Interviewer: The target is the gamma subunit of sarcosine oxidase from Alphaproteobacteria, possibly just one domain of it.

Its sequence is: MLELCSPLNSKLQAGRFGAQGETGIALGGRPVRDLWQIAGWGDFEAAAIEVLSDLGLCGLGSYSLASRAKGRTAWRIAPDKILIENAGNLSDYMSANLATLDLSHARTVILLSGTQARDVLSQLIAIDVTETAFPEGRFLQTGIHHVGVLIQCMGQNAFEIYAPVTWAETVWEVICENAKPFGVEIVAD

The starting design, a 91-residue minibinder, is: SKKEEKVAKTISQMHEFMKRRIKEFNDYRDELIESINIRLKEAIEEGSLENIKKTIESAIFKIKHFIEYAKALLKFILKILQIALKLIEDL

Predicted structure:
Amino acid sequence: MLELCSPLNSKLQAGRFGAQGETGIALGGRPVRDLWQIAGWGDFEAAAIEVLSDLGLCGLGSYSLASRAKGRTAWRIAPDKILIENAGNLSDYMSANLATLDLSHARTVILLSGTQARDVLSQLIAIDVTETAFPEGRFLQTGIHHVGVLIQCMGQNAFEIYAPVTWAETVWEVICENAKPFGVEIVAD
Amino acid sequence: SKKEEKVAKTISQMHEFMKRRIKEFNDYRDELIESINIRLKEAIEEGSLENIKKTIESAIFKIKHFIEYAKALLKFILKILQIALKLIEDL
């Protein structure tokens, strides 16, 4: 069993950098807990509703609002694809209409928070991330420095950024570079 | 027959779905290899043995996780093929 370490371990040393004084940004990292994609063909929606119901999640949701309940999160990322964190092993749900794929080892999470977190995001992505446009509960699929990410708004000034393990250091570095003017505290996991 | 046509259409859809997941995996593999090479080249050019060590440790971590993703993809492919075979056998 692989350790639940992050490719960002060398970056997650507690400390501060950038502008001195009060920090506007806190950065951290965590592995995904488990991350499965369910996707399908034919009558996917009926099969997916059954999976989500068994997990205590309501309906298929929308393409911009996460479904969250019982410590689980589901994101409808395409008409025929749903990404689910913290649901456990979903391999037994494979059927004639629905396939499951374990992506737990392909993604990791960057934690971005602070009073200026939205300012940093606005410099990195082309989508409106003001509180009105991107409130708690919403998610985005977008690019940071040409790396495809999913960004979940966790609160007024708190975000989780799901990035490919391969490019997590690149995404981290880009965030850090754009956060320097605001002061950055790295919160150790 | 209509049943045979429906099963063939379903299997065709499963095949297209499988092809897309394989392409995503192949792209991920290629990006992983590129990332490792670029990071190692940069660390060696900068000359710090500590930085080189950290870069190697990161590469090892990424490869170990990629091996697990590769296993997950192979299990997925196997299961899809088994379901497709069962659809034919149930005709």
């Amino acid at each position: 069993m692989l350790e639940l370490c992050s490719p960002l371990n060398s970056k997650l040393q507690a400390g501060r950098f950038g502008a001195q004084g009060e920090t506007g940004i806190a950065l951290g990292g965590r592995p995904v807990r488990d991350l499965w994609q369910i996707a399908g063909w034919g009558d996917f929606e009926a099969a997916a509703i059954e999976v989500l119901s068994d997990l205590g999640l309501c309906g298929l949701g929308s393409y911009s609002l996460a479904s969250r309940a019982k410590g689980r999160t589901a994101w409808r990322i395409a008409p025929d694809k749903i990404l689910i964190e913290n649901a456990g092993n979903l391999s037994d749900y494979m059927s004639a209409n629905l396939a499951t794929l374990d992506l737990s080892h392909a993604r990791t999470v960057i934690l971005l928070s602070g009073t200026q977190a939205r300012d940093v995001l606005s410099q990195l992505i082309a989508i409106d991330v003001t509180e009105t446009a991107f409130p708690e509960g919403r998610f985005l699929q977008t690019g940071i420095h040409h790396v495809g990410v999913l960004i979940q708004c966790m609160g007024q000034n708190a975000f989780e950024i799901y990035a490919p393990v391969t490019w997590a250091e690149t995404v981290w570095e880009v965030i850090c570079e754009n956060a320097k003017p605001f002061g950055v505290e790295i919160v150790a996991d | 027959s209509k049943k045979e046509e429906k099963v063939a259409k379903t299997i065709s859809q499963m095949h297209e779905f499988m092809k897309r997941r394989i392409k995503e995996f192949n792209d991920y593999r290629d990006e992983l290899i590129e990332s490792i090479n670029i990071r190692l080249k940069e660390a060696i050019e900068e000359g710090s043995l500590e930085n080189i060590k950290k870069t190697i440790e990161s590469a090892i971590f990424k490869i170990k996780h990629f091996i697990e993703y590769a296993k997950a993809l192979l299990k997925f492919i196997l299961k899809i093929l088994q379901i497709a075979l069962k659809l034919i056998e149930d005709l």

Where on the target does it sit?

Designer: Two binder helices lie across a broad site. At one end are the target's W41 and M94, in the middle is its stretch from L101 to A106, and at the other end are its N-terminal loop and V165 to E173. The structures, and every gain, loss or lack of change described here, are estimates from computation rather than measurements.

Interviewer: The first round is L32F. What does that replacement do?

Designer: The binder's L32, on helix 1, only grazes the target's T166. With phenylalanine, predicted binding is essentially unchanged, so the start remains the running best. The ring also just brushes T166, which suggests that extra hydrophobic bulk finds little to cover here.

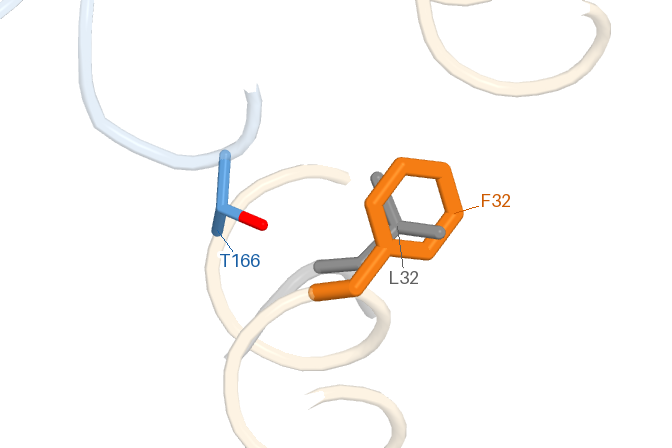
L32F beside target T166, with the old side chain in gray, the new one in orange and the target in blue. Only one of the repeated predictions is pictured each time, with dashes for its possible hydrogen bonds; the discussion ignores those that don't recur across predictions.

Interviewer: What about R39K?

Designer: R39, on helix 1, hydrogen bonds to target T170 and forms a salt bridge with target E173. The replacement is disfavored by the calculation. Lysine keeps the charge but makes neither interaction, probably because it lacks the reach and the multiple hydrogen bond donors of arginine.

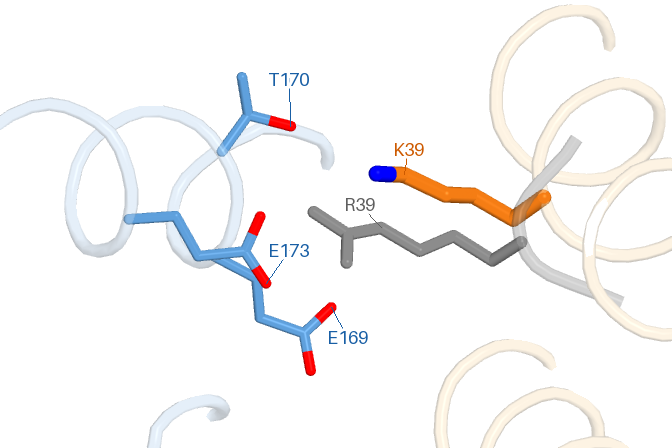
R39K with target E169, T170 and E173.

Interviewer: And Y69F, on helix 2?

Designer: Y69 rests against the target's L103 and A106. Predicted affinity stays about level, and tyrosine is kept. Phenylalanine touches the same two residues, so the ring appears to do the work, with little help from the hydroxyl.

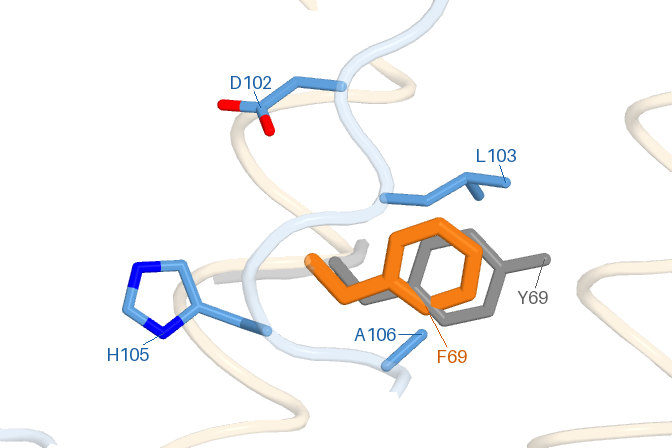
Y69F with target D102, L103, H105 and A106.

Interviewer: How does A72L fare?

Designer: A72, on helix 2, sets its methyl group against target D102. The leucine variant ranks far worse. It cannot be placed on the target with confidence, so there are no new contacts to read. A likely explanation is that the helix lies too close to the target to admit a large side chain.

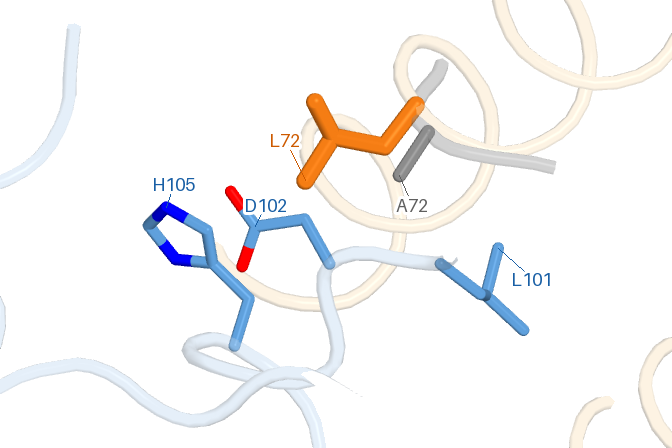
A72L with target L101, D102 and H105.

Interviewer: What happens with E31G?

Designer: E31, on helix 1, lies against target W167 and hydrogen bonds to it. Predicted binding is improved, and E31G enters the running best. Glycine makes only glancing contact with target T166 and W167, while the binder's E34 now meets W167. Removing the side chain may let the tryptophan settle more comfortably against the helix, outweighing the lost bond.

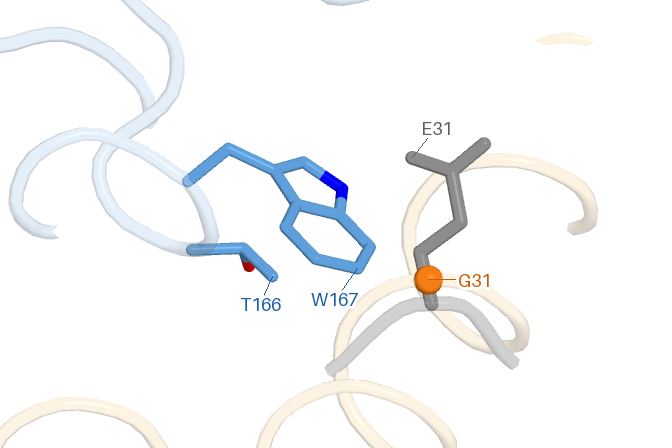
E31G with target T166 and W167.

Interviewer: With G31 in place, what does F61S do?

Designer: F61, on helix 2, covers the target's C5, S6, P7 and V165. Predicted affinity decreases, so phenylalanine stays. Serine forms a hydrogen bond to the backbone of target C5, but that apparently cannot make up for a ring spread over a largely nonpolar patch.

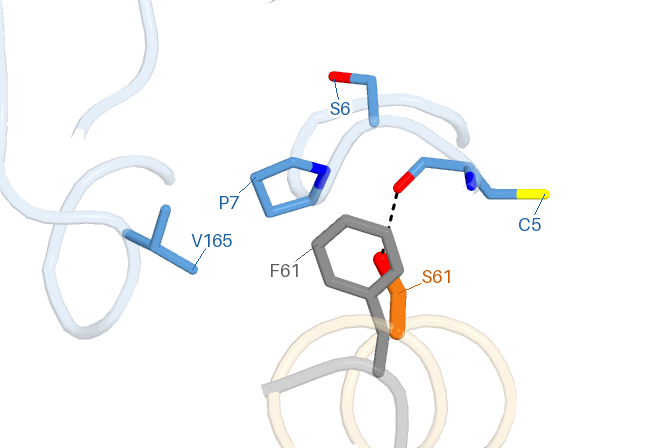
F61S with target C5, S6, P7 and V165.

Interviewer: And A72K?

Designer: This again replaces the alanine that touches target D102. It is strongly disfavored by the calculation, and no reliable arrangement of the complex emerges. Lysine could in principle pair with aspartate, but, as with leucine, lack of room seems to decide the matter.

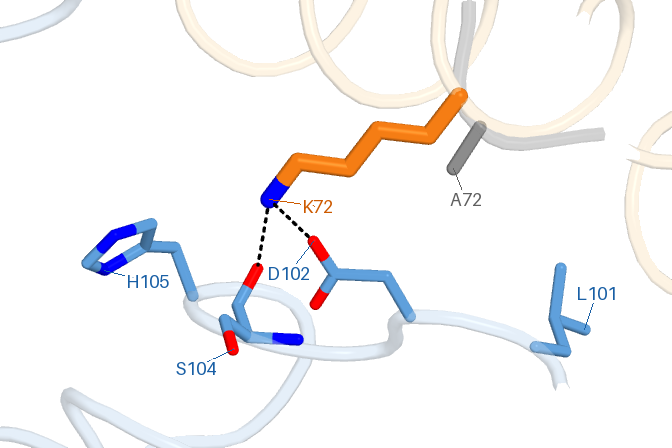
A72K with target L101, D102, S104 and H105.

Interviewer: What comes of Y28A?

Designer: In the running best, Y28 on helix 1 leans on target A106. The alanine variant ranks better and is carried forward with G31. The backbone of A28 hydrogen bonds to target T166, binder R39 gains a salt bridge with target E169, and binder R21 reaches target L101, although binder E24 loses its salt bridge with target K81. The smaller residue may allow the helix to sit a little differently.

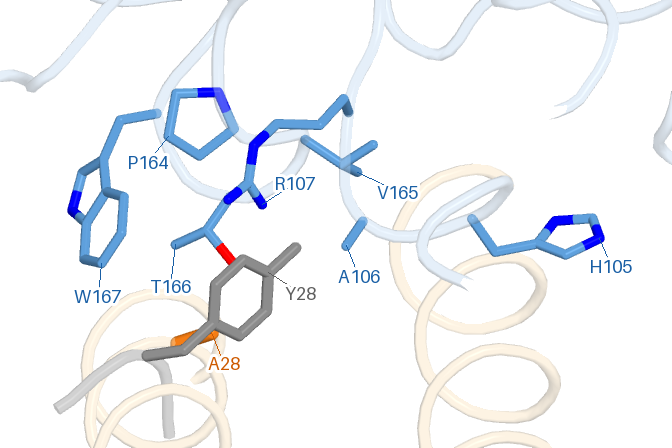
Y28A with target H105 to R107 and P164 to W167.

Interviewer: How about H65A?

Designer: H65, on helix 2, contacts the target's P7 and H105, and hydrogen bonds to both H105 and the backbone of target C5. Predicted binding is sharply reduced, and histidine stays. Alanine still touches H105 but loses both bonds and the P7 contact. The imidazole probably matters because it bridges two target loops.

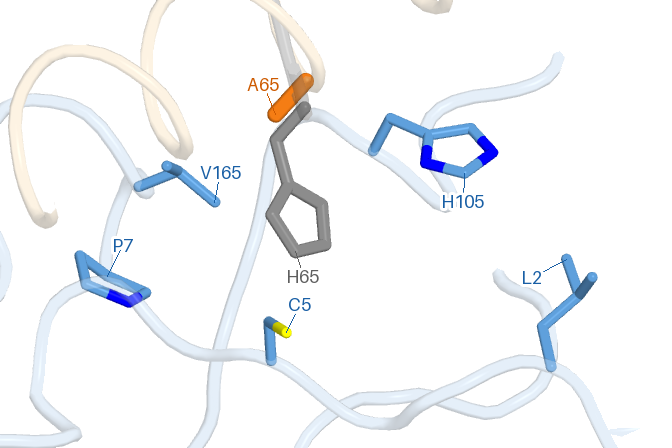
H65A with target L2, C5, P7, H105 and V165.

Interviewer: What does I83Y do?

Designer: I83, late in helix 2, nestles against the target loop of M94, S95 and A96. The variant ranks worse. Tyrosine keeps those contacts and adds a hydrogen bond to the A96 backbone, but binder F76 loses target M94 and binder L87 loses target A96. The larger ring may hold its neighbors away from the surface.

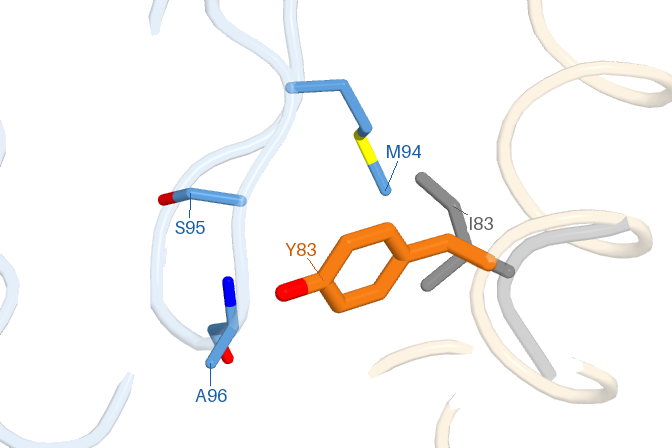
I83Y with target M94, S95 and A96.

Interviewer: And I83A, at the same position?

Designer: The starting point is again isoleucine against target M94, S95 and A96. Predicted affinity decreases steeply, so I83 is retained. Alanine makes no lasting contact with the target, and the same two neighboring contacts disappear. Taken with tyrosine, this suggests that the loop suits a medium-sized, branched hydrophobic side chain.

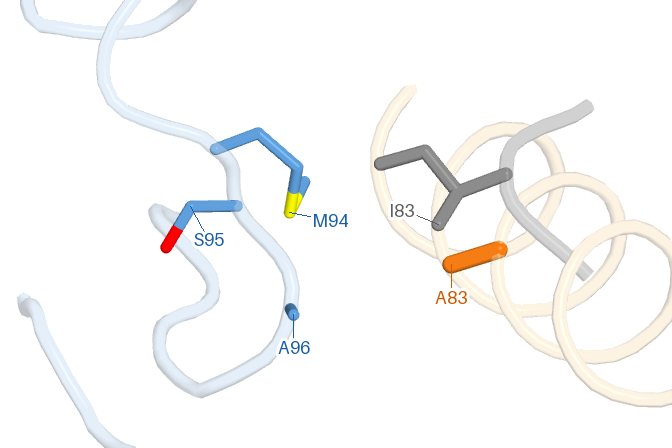
I83A with target M94, S95 and A96.

Interviewer: What is the result for A72S?

Designer: This adds just a hydroxyl to the alanine facing target D102. Predicted binding is reduced, though less than with leucine or lysine. Serine still touches D102, so the contacts do not explain the drop. Burying a hydroxyl in a tight space without a hydrogen bond partner is one possible cost.

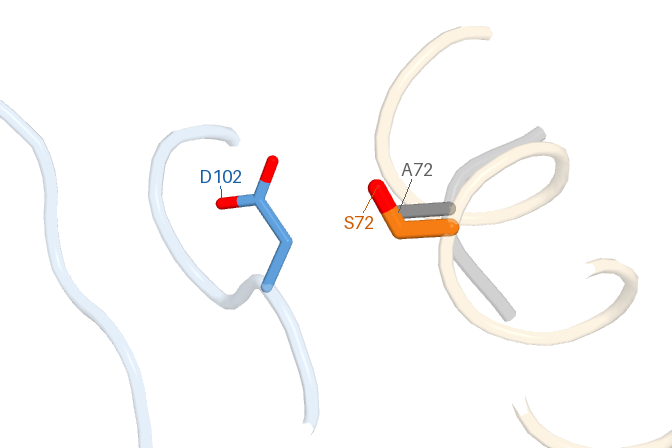
A72S with target D102.

Interviewer: How does F76V compare with the running best?

Designer: F76, on helix 2, lies on the target's M94 and L101. Predicted binding is about the same, and the replacement is not adopted. Valine reaches both residues, while a few contacts elsewhere come and go. This hydrophobic patch does not seem to require an aromatic ring.

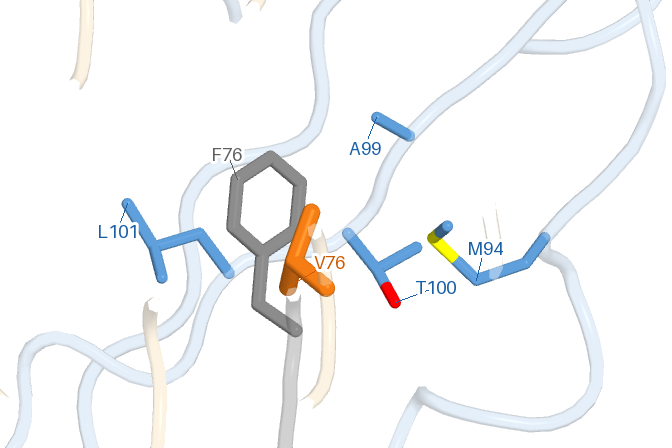
F76V with target M94, A99, T100 and L101.

Interviewer: And F76M?

Designer: It replaces the same ring on target M94 and L101. This one is favored by the calculation, and M76 joins A28 and G31 in the running best. Methionine keeps both contacts and adds target T100, and the salt bridge from binder E24 to target K81 returns, though binder A28 loses its bond to target T166. A flexible chain plausibly follows this surface better than a rigid ring or a short valine.

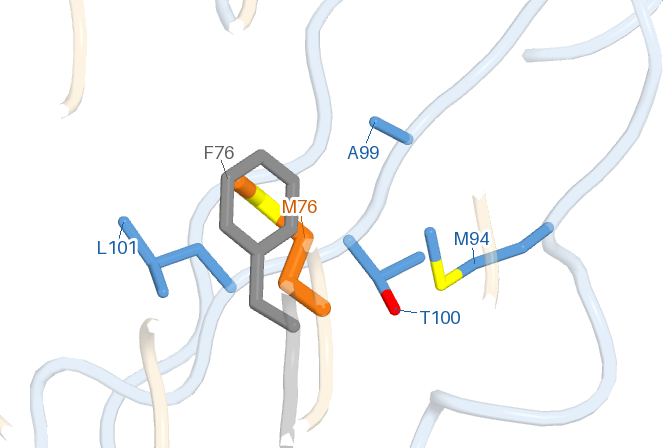
F76M with target M94, A99, T100 and L101.

Interviewer: What about K54M?

Designer: K54, on helix 2, has no consistent partner on the target. Predicted affinity is effectively unchanged, and lysine stays. Methionine finds no partner either, as expected of a position lying outside the main interface.

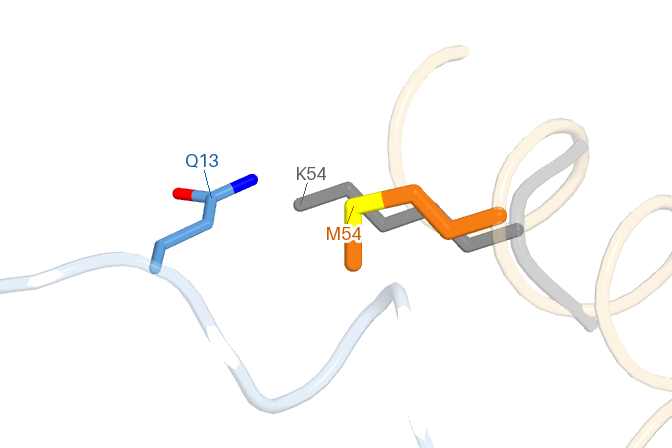
K54M with the target's Q13.

Interviewer: What happens with A28Y, which puts the tyrosine back?

Designer: A28 now makes only faint contact with target T166. Predicted affinity increases, and this becomes the running best. Tyrosine rests on target A106 and hydrogen bonds to its backbone and to target T166, while binder K62 gains a bond to the T166 backbone. The tyrosine removed earlier made neither of its two bonds, which may account for the opposite outcomes. The two backgrounds differ only by F76M, but the contacts do not show how that would change the preference.

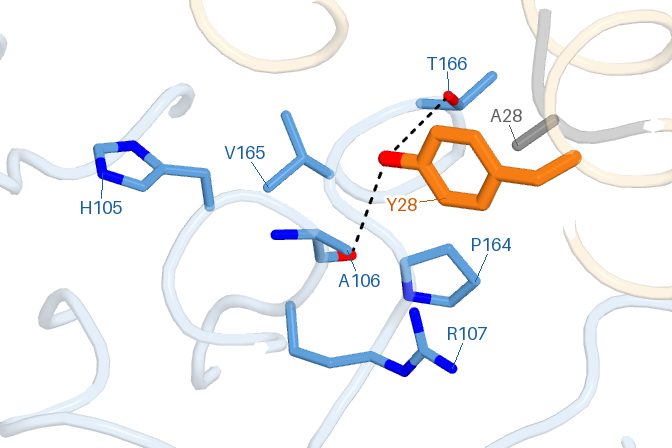
A28Y with target H105 to R107 and P164 to T166.

Interviewer: Which design is best overall?

Designer: The one from that round, which differs from the start by E31G/F76M. It ranks far better than the start, and its interface is predicted with confidence.

Its sequence is: SKKEEKVAKTISQMHEFMKRRIKEFNDYRDGLIESINIRLKEAIEEGSLENIKKTIESAIFKIKHFIEYAKALLKMILKILQIALKLIEDL

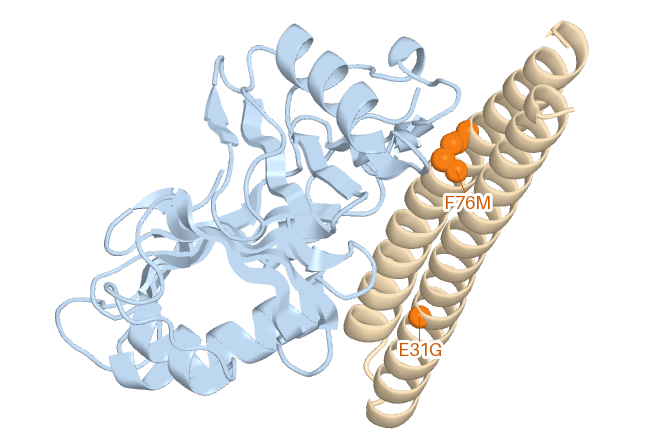
The whole final complex, with the target in pale blue, the binder in pale orange and the E31G/F76M replacements as orange spheres.

Interviewer: So what does this target want from a binder?

Designer: The predictions favor a closely fitted helix 2. That means a large nonpolar ring at binder position 61 over target P7 and V165, a histidine at 65 bonding to target H105, and alanine at 72 opposite target D102. Either tyrosine or phenylalanine serves at 69. Around target M94, they favor flexible methionine at 76 and branched isoleucine at 83.

On helix 1, they favor arginine at 39 for target T170 and E173, and glycine over glutamate at 31 beside target W167. Position 28 depends on context, with tyrosine preferred once M76 is present. The binder's Q13, M14 and F17 cover target W41 in the model, though no round tests them.

The calculation disfavors enlarging A72, even to serine, trimming F61, H65 or I83 to a small residue, putting tyrosine at 83, and exchanging R39 for lysine. Extra hydrophobic surface at the fringe, at binder positions 32 and 54, brings no predicted gain.